# Substitutions in a minibinder against a phage XkdN-like protein

The starting design, a 92-residue helical minibinder, lay with its first and fourth helices against a phage XkdN-like protein from Peptoniphilaceae. All structures and outcomes described here were computed, not measured.

Target sequence: MSNKFENKKVEVRGTEYLIQKIPTREAIRLRQQWQEGGVVDDEKMIDLCLEHFVISPKKKMEDFDSIVELQELIQECISFVYLGK

Starting binder: SLLRILYQIRYLVFRASISIALNGPDAESEKLLKAIEKLAKKATKKVQKIVKAFLKTVEEIEKENDPDKVEKKVEALKDFSKLIGKEIDKNQ

Predicted complex (target, then binder):
């Protein structure tokens, strides 16, 4: 099983990304890692989304020339993983 | 500058959308919404209209009782920061 999780292609500002879901318990655990007292830590959230939810192309935060592209990609990941969309 | 204000508004809308998607409307998202509303007074008319629609959608989420409709409205929140970004691009 090279990819046992549901995935989806999204286009963000001209680049096509393949994103994936993960098991529900793991998704909840990740959400807890990037929040302190209900306040989201942007850097942790972005790093974890790129690590766990983006299959390709693999990029780190510093590889993005556009913070707008990065943030839109994160929104697609959150929508897909946490809202089922 | 105006450009800095527009980027700040886009960022706050992005953050409020994420906060609401993860936790629902709460005290943290309310702080973000108030900051958005205050900054929007300094924005262009087009960005002000986008912010107004965003805030209206959040109000609809708070009042909606059908969980399927709530989910659709929360999903739609991701579109507003994208629209603001596109308006910023037009002024570049």
């Amino acid at each position: 099983m090279s990819n046992k999780f549901e995935n989806k292609k999204v286009e963000v500002r001209g680049t096509e990304y393949l994103i994936q879901k993960i098991p529900t318990r793991e998704a909840i655990r990740l959400r807890q890692q990037w929040q302190e007292g209900g306040v989201v830590d942007d850097e942790k959230m972005i790093d974890l989304c790129l690590e766990h939810f983006v299959i390709s192309p693999k990029k780190k935060m510093e590889d993005f020339d556009s913070i707008v592209e990065l943030q839109e990609l994160i929104q697609e990941c959150i929508s897909f993983v946490y809202l089922g969309k | 500058s105006l450009l800095r204000i527009l980027y700040q508004i886009r960022y706050l809308v992005f953050r409020a959308s994420i906060s609401i998607a993860l936790n629902g409307p709460d005290a943290e998202s309310e702080k973000l919404l108030k900051a958005i509303e205050k900054l929007a007074k300094k924005a262009t008319k087009k960005v002000q209209k986008i912010v107004k629609a965003f805030l209206k959608t959040v109000e609809e989420i708070e009042k909606e009782n059908d969980p399927d409709k709530v989910e659709k409205k929360v999903e739609a929140l991701k579109d507003f920061s994208k629209l603001i970004g596109k308006e910023i691009d037009k002024n570049q």

Binder helix 1 set Phe14, Ile18 and Leu22 along a largely helical surface that included target Met45, Gln75, Ile78 and Tyr82. Helix 4 made mostly polar contacts, including salt bridges to target Glu76 and Arg13.

## Leu22→Ile

Binder Leu22 rested against target Arg31, Trp34, Ile78 and Tyr82. Swapped into the starting design, isoleucine impaired predicted binding. No reliable pose emerged, but branching nearer the backbone may have suited this largely nonpolar patch poorly.

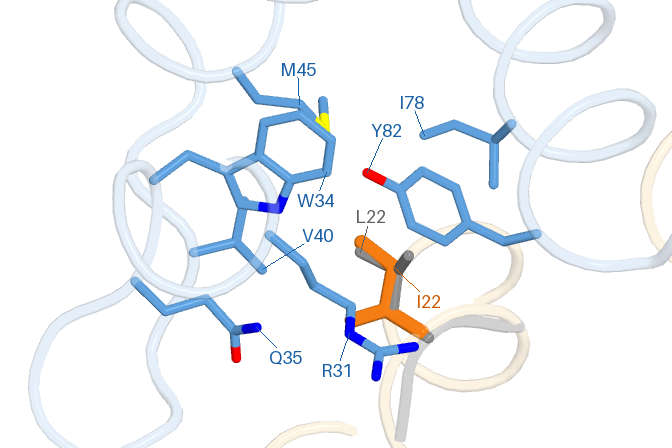
Leu22→Ile near target Arg31, Trp34, Ile78 and Tyr82, with the old side chain gray, the new one orange and target residues blue. Each close-up shows one of several predicted models, with close polar atoms joined by dashes; only those that persist from model to model count as bonds in the text.

## Arg15→Val + Lys78→Gln

Binder Arg15 formed a salt bridge with target Asp42, while Lys78, on helix 4, paired with target Glu76 and touched Gln75. When both substitutions were put in, predicted affinity fell. The binder could not be placed with confidence. Lost charge pairing was a plausible cause, though neither substitution was tested alone.

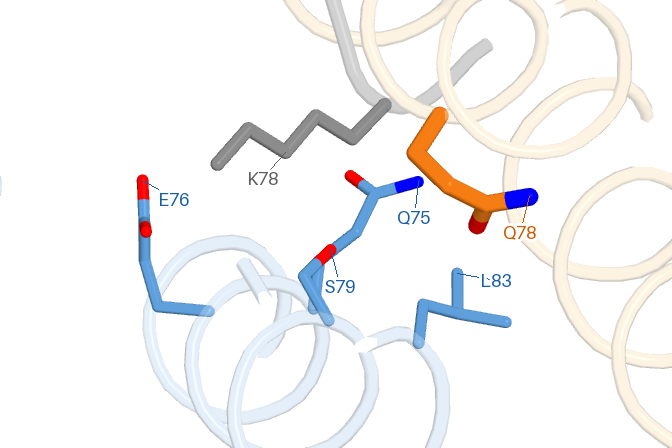
Lys78→Gln beside target Gln75, Glu76 and Ser79.

## Ser17→Ile + Glu71→Ala

Binder Ser17 grazed target Gln75, and binder Glu71 lay against target Lys85. With this pair, the modelled binder held the target more firmly and became the incumbent, the best design so far.

Both new side chains made only marginal contact, but binder Tyr7 now reached target Ile67, and binder Phe14 met target Met45 and Ile74. Some packing on target Val39 and Gln75 was lost. Helix 1 may have settled better onto nonpolar surface, although the credit could not be divided.

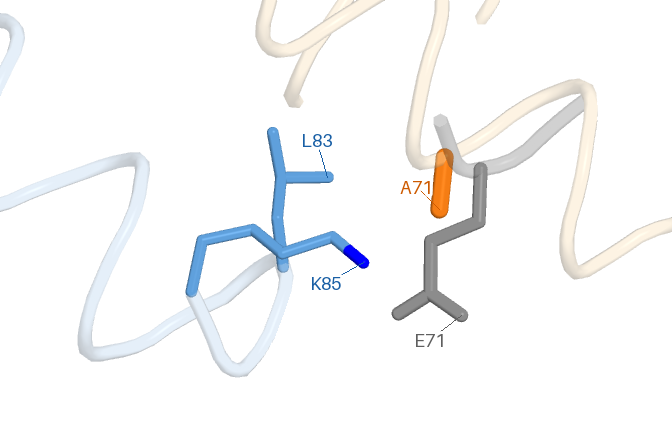
Glu71→Ala beside target Leu83 and Lys85.

## Leu22→Gln

Binder Leu22 retained its original packing, with a backbone hydrogen bond to target Arg31. Computed binding for the glutamine variant showed a loss relative to the incumbent. Gln22 still touched target Arg31 and hydrogen-bonded to Trp34 and Gln35, but left Ile78 and Tyr82. Polar bonds apparently did not repay the lost hydrophobic contact.

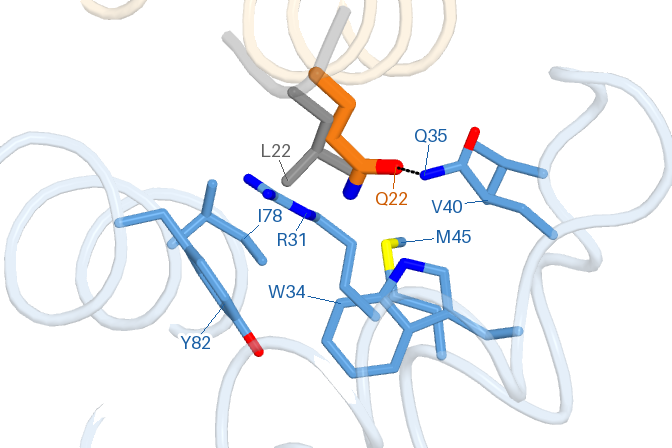
Leu22→Gln among target Arg31, Trp34, Gln35 and Ile78.

## Ser81→Gly

Ser81, on binder helix 4, hydrogen-bonded to target Gln75. Glycine was expected to strengthen the complex, and was carried forward. It made no lasting contact itself, but binder Ile17 and Lys78 closed onto target Gln75 as binder Phe14 withdrew from it. Removing the side chain perhaps let its neighbours approach more closely.

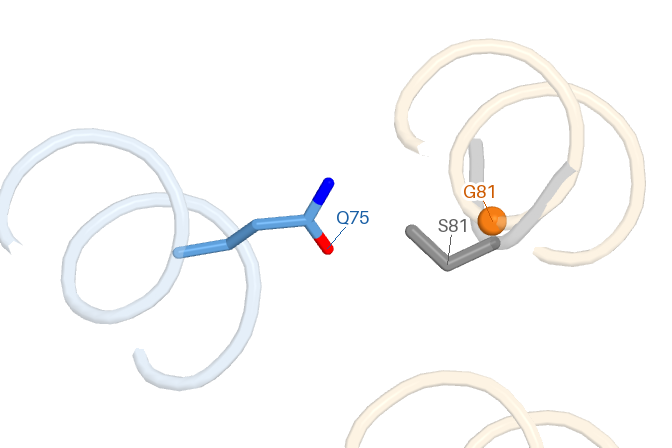
Ser81→Gly beside target Gln75.

## Leu22→Tyr

In the new incumbent, Leu22 touched target Arg31, Ile78 and Tyr82. Predicted affinity for the tyrosine variant went down sharply, and no dependable pose remained. The ring was probably too large for a site that seemed to select for leucine's shape as well as its hydrophobicity.

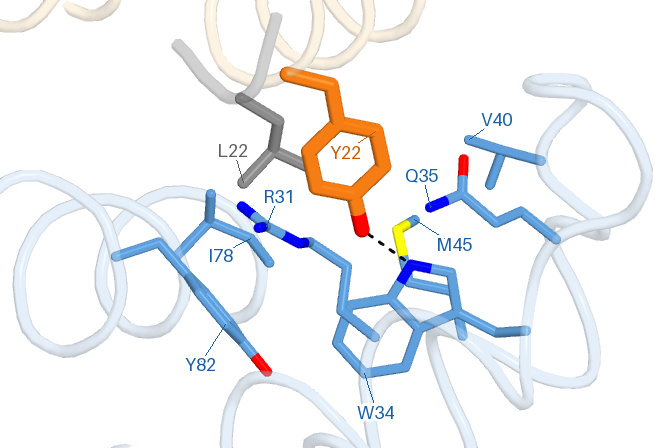
Leu22→Tyr among target Arg31, Trp34, Ile78 and Tyr82.

## Lys78→Ser

Binder Lys78 lay across target Gln75 and formed a salt bridge with Glu76. Swapping in serine scarcely altered predicted binding, so the incumbent stayed. Ser78 and binder Arg10 both gained hydrogen bonds to target Gln75, possibly offsetting the lost ion pair.

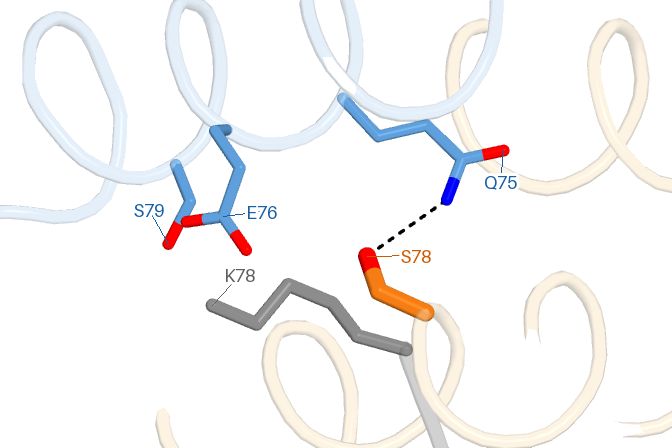
Lys78→Ser beside target Gln75, Glu76 and Ser79.

## Leu55→Val

Leu55, on binder helix 3, had no persistent contact with the target. When valine was put in, predicted affinity held, and leucine was retained. Val55 also lay outside the interface, which probably explained the indifference.

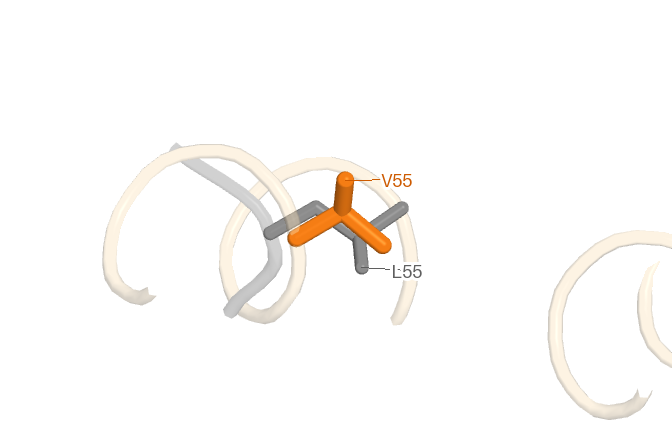
Leu55→Val, with no target residue near enough to draw.

## Phe80→Leu

Phe80, on binder helix 4, likewise lacked a stable target contact. With leucine, the modelled binder held the target far more firmly and became the incumbent.

Leu80 did not engage the target either. However, binder Arg10 gained packing on target Gln71 and a hydrogen bond to Gln75, which binder Phe14 also touched again. A smaller residue may have adjusted how the binder's helices fitted together. The same contacts had appeared with Lys78→Ser without net benefit, so they did not fully explain the gain.

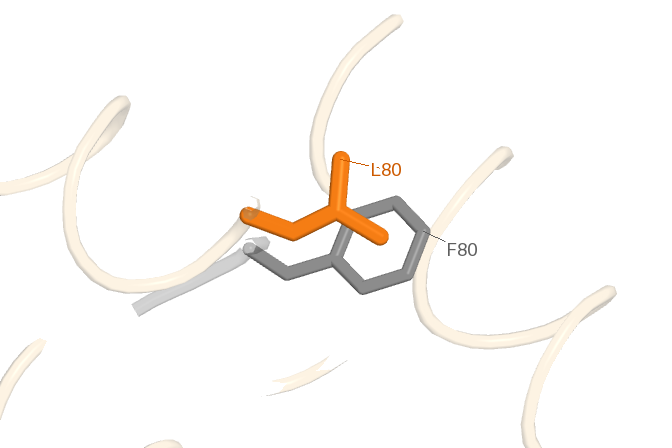
Phe80→Leu, with no target residue near enough to draw.

## Lys78→Pro + Ile88→Asn

Binder Lys78 paired with target Glu76 and hydrogen-bonded to Ser79, while binder Ile88 brushed target Val68. Computed binding for this variant showed a large loss, with no trustworthy pose. Proline lacks the amide hydrogen that a helix needs and may have distorted helix 4, though asparagine could also have contributed.

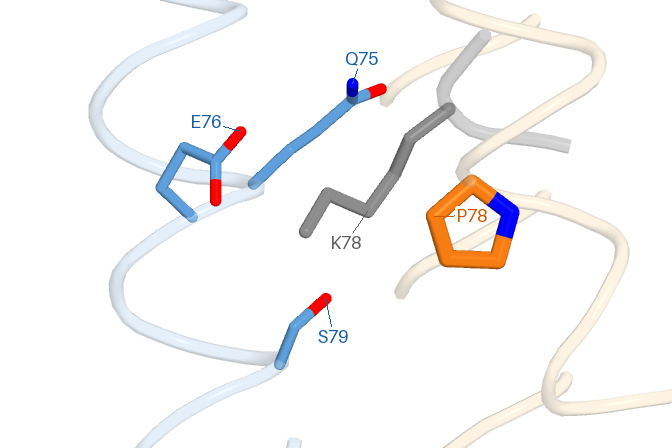
Lys78→Pro beside target Gln75, Glu76 and Ser79.

## Asn23→Asp + Lys82→His

Binder Asn23 hydrogen-bonded to target Arg31, and binder Lys82 only skimmed target Glu72 and Glu76. The pair was expected to leave the complex about as stable, and was not kept. Asp23 formed a salt bridge with target Arg31, and His82 a hydrogen bond with target Glu72. Such bonds may have earned little more than the cost of displacing water.

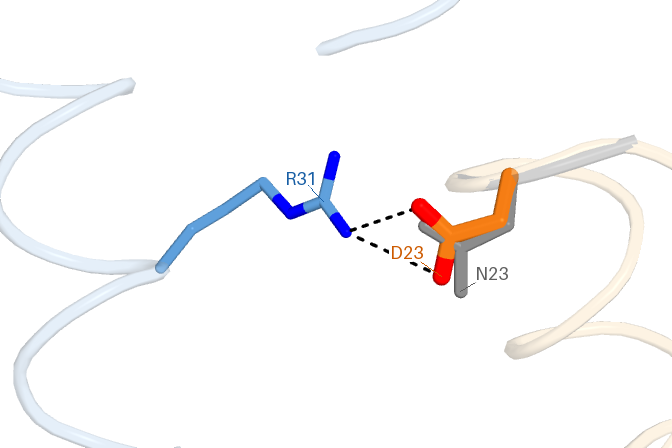
Asn23→Asp beside target Arg31.

## Lys78→Met

Binder Lys78 made polar bonds to target Glu76 and Ser79. Predicted affinity for the methionine variant stayed about the same, and lysine remained. Met78 lay along target Gln75, Glu76 and Ser79, while binder Lys82 took over the salt bridge, which may have compensated.

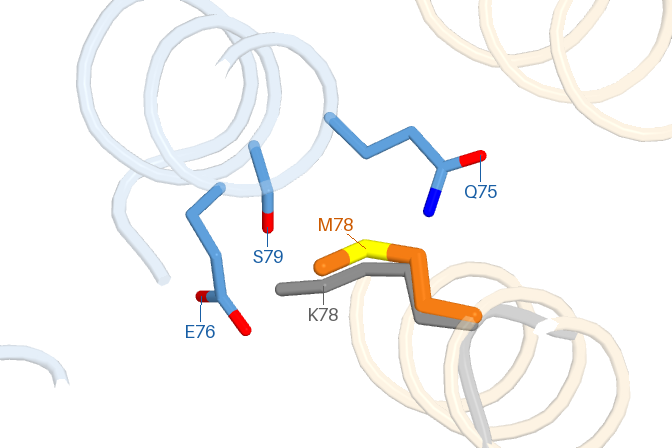
Lys78→Met beside target Gln75, Glu76 and Ser79.

## Phe14→Trp

Binder Phe14 nestled among target Met45, Ile46, Gln71, Ile74 and Gln75. Swapped into the incumbent, tryptophan impaired predicted binding. It exchanged target Ile46 for Asp42 and hydrogen-bonded to the backbone of Gln71, but hydrogen bonds from binder Arg10 to target Gln75, Asn23 to target Arg31 and Gly85 to target Arg13 disappeared. The larger ring probably shifted the binder's seating.

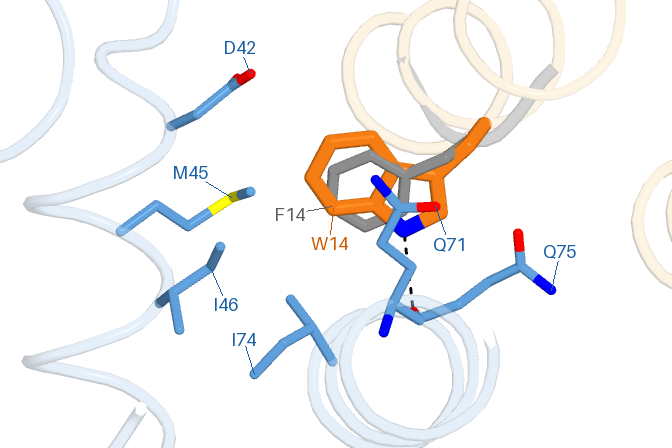
Phe14→Trp among target Asp42, Met45, Ile46, Gln71 and Ile74.

## Phe14→Asn + Lys82→Tyr

Binder Phe14 occupied that same pocket, whereas Lys82 hardly reached target Glu72 and Glu76. When both were replaced, predicted affinity fell steeply. Asn14 hydrogen-bonded to target Gln71 and Gln75 but abandoned Met45, Ile46 and Ile74, and binder Tyr82 found no regular partner. Lost nonpolar packing seemed the likelier cause, though it was not isolated.

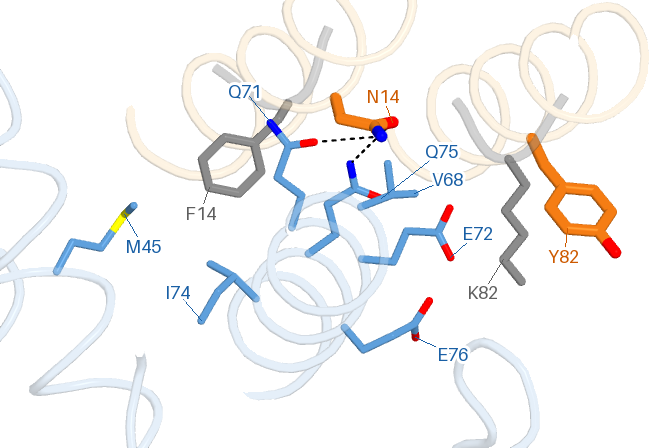
Phe14→Asn + Lys82→Tyr near target Met45, Gln71, Glu72 and Gln75.

## Lys86→Glu

Lys86, on binder helix 4, made glancing contact with target Arg13. With glutamate, the modelled binder held the target about as firmly, and the incumbent stood. Glu86 was similarly peripheral, apparently too remote for the charge reversal to matter.

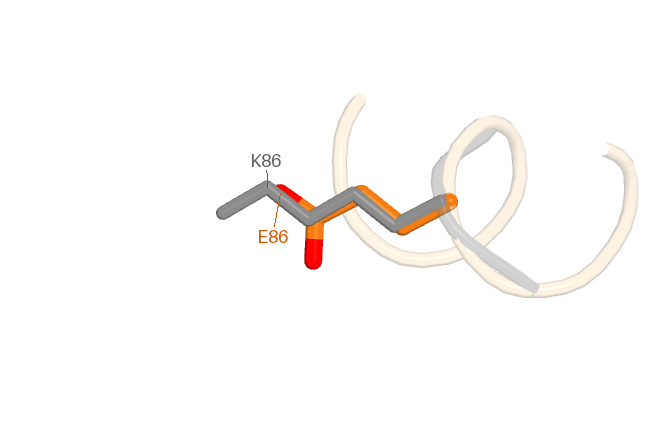
Lys86→Glu, with no target residue near enough to draw.

## Gly85→Glu

The backbone of binder Gly85 hydrogen-bonded to target Arg13. Computed binding for the glutamate variant showed a large loss. Glu85 formed a salt bridge with that arginine and touched target Val68, but binder Tyr7 left target Ile67, and binder Arg10 lost its contacts with target Gln71 and Gln75. The added bulk probably displaced helix 1, outweighing a favorable charge pair.

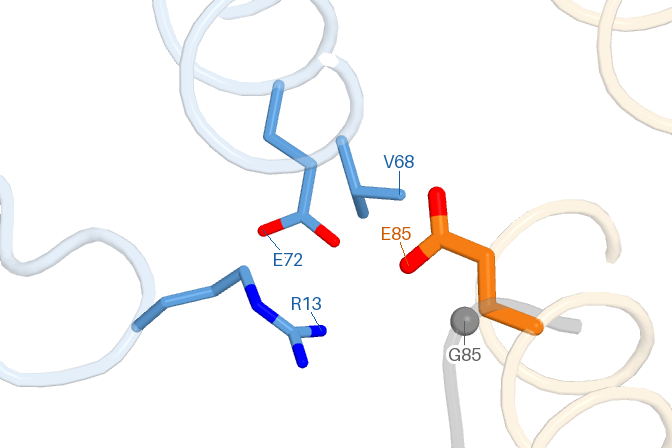
Gly85→Glu beside target Arg13, Val68 and Glu72.

## Lys72→Asp

Binder Lys72, on helix 4, lay just within reach of target Lys85. Aspartate was expected to leave the strength of the complex essentially unchanged, and was not adopted. It formed a salt bridge with that terminal lysine, perhaps too exposed and mobile a partner to add much.

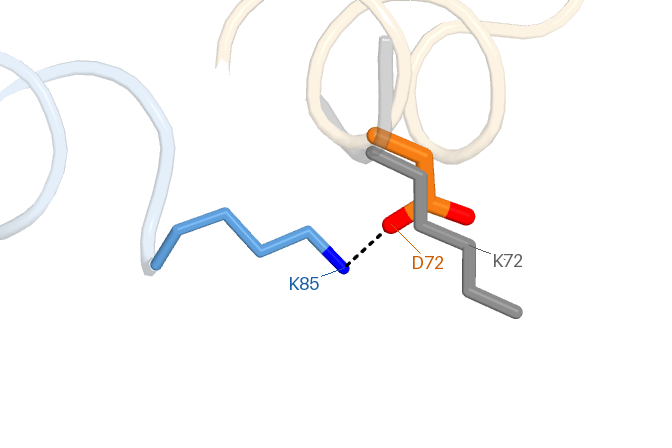
Lys72→Asp beside target Lys85.

## Arg10→Gly + Phe14→His

Binder Arg10 engaged target Gln71 and Gln75, next to the pocket holding binder Phe14. Predicted affinity for this variant stayed about level, leaving the incumbent in place. Gly10 made almost no contact, while His14 packed against target Gln71 and Ile74 and hydrogen-bonded to Asp42 and Gln75. A compact ring with polar atoms may have suited this mixed pocket, at least alongside glycine.

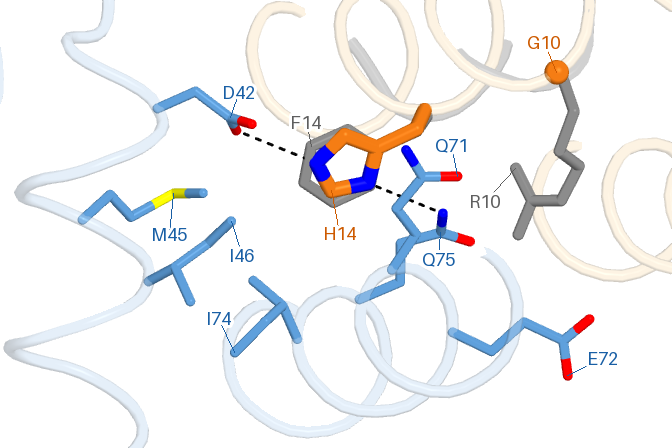
Arg10→Gly + Phe14→His near target Asp42, Gln71, Ile74 and Gln75.

## Arg10→His + Lys78→Arg

Binder Arg10 bonded to target Gln75, and binder Lys78 to target Glu76 and Ser79. Swapped into the incumbent, the pair did not appreciably alter predicted binding and was not retained. His10 hydrogen-bonded to target Gln71 and Glu72. Arg78 preserved lysine's bonds and reached the backbone of target Lys85, but approached the like charge of target Lys8. Gains and penalties may have cancelled.

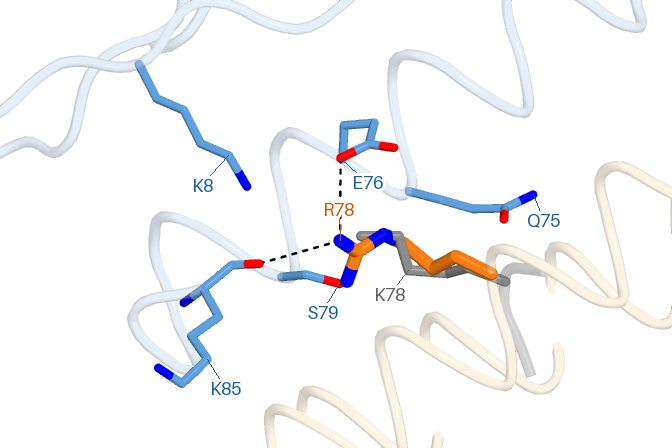
Lys78→Arg among target Lys8, Glu76, Ser79 and Lys85.

## The final design and the target's preferences

The best design carried Ser17→Ile + Glu71→Ala + Phe80→Leu + Ser81→Gly, and its predicted binding was far better than that of the start.

Final binder: SLLRILYQIRYLVFRAIISIALNGPDAESEKLLKAIEKLAKKATKKVQKIVKAFLKTVEEIEKENDPDKVAKKVEALKDLGKLIGKEIDKNQ

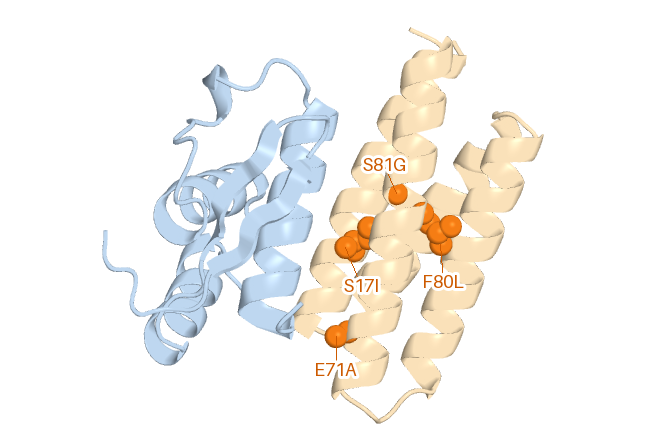
The final complex, with the target pale blue, the binder pale orange and side chains that differ from the start as orange spheres.

The predictions favored a nonpolar ridge of Phe14, Ile18 and Leu22 on binder helix 1, laid across target Met45, Ile46, Ile74, Ile78 and Tyr82. Position 22 preferred leucine to isoleucine, glutamine or tyrosine. Position 14 appeared to suit a ring of moderate size, either phenylalanine or, together with Gly10, histidine. Polar contacts to target Arg13, Arg31, Asp42 and Gln75 bordered the ridge.

On binder helix 4, the predictions favored leucine at 80 and glycine at 81 and 85, while position 78 tolerated serine, methionine and, in a paired variant, arginine. Added peripheral salt bridges brought no clear benefit. The changes to avoid were extra bulk at 14, 22 or 85 and, on the less certain evidence of paired substitutions, asparagine at 14, proline within helix 4 and removal of Arg15.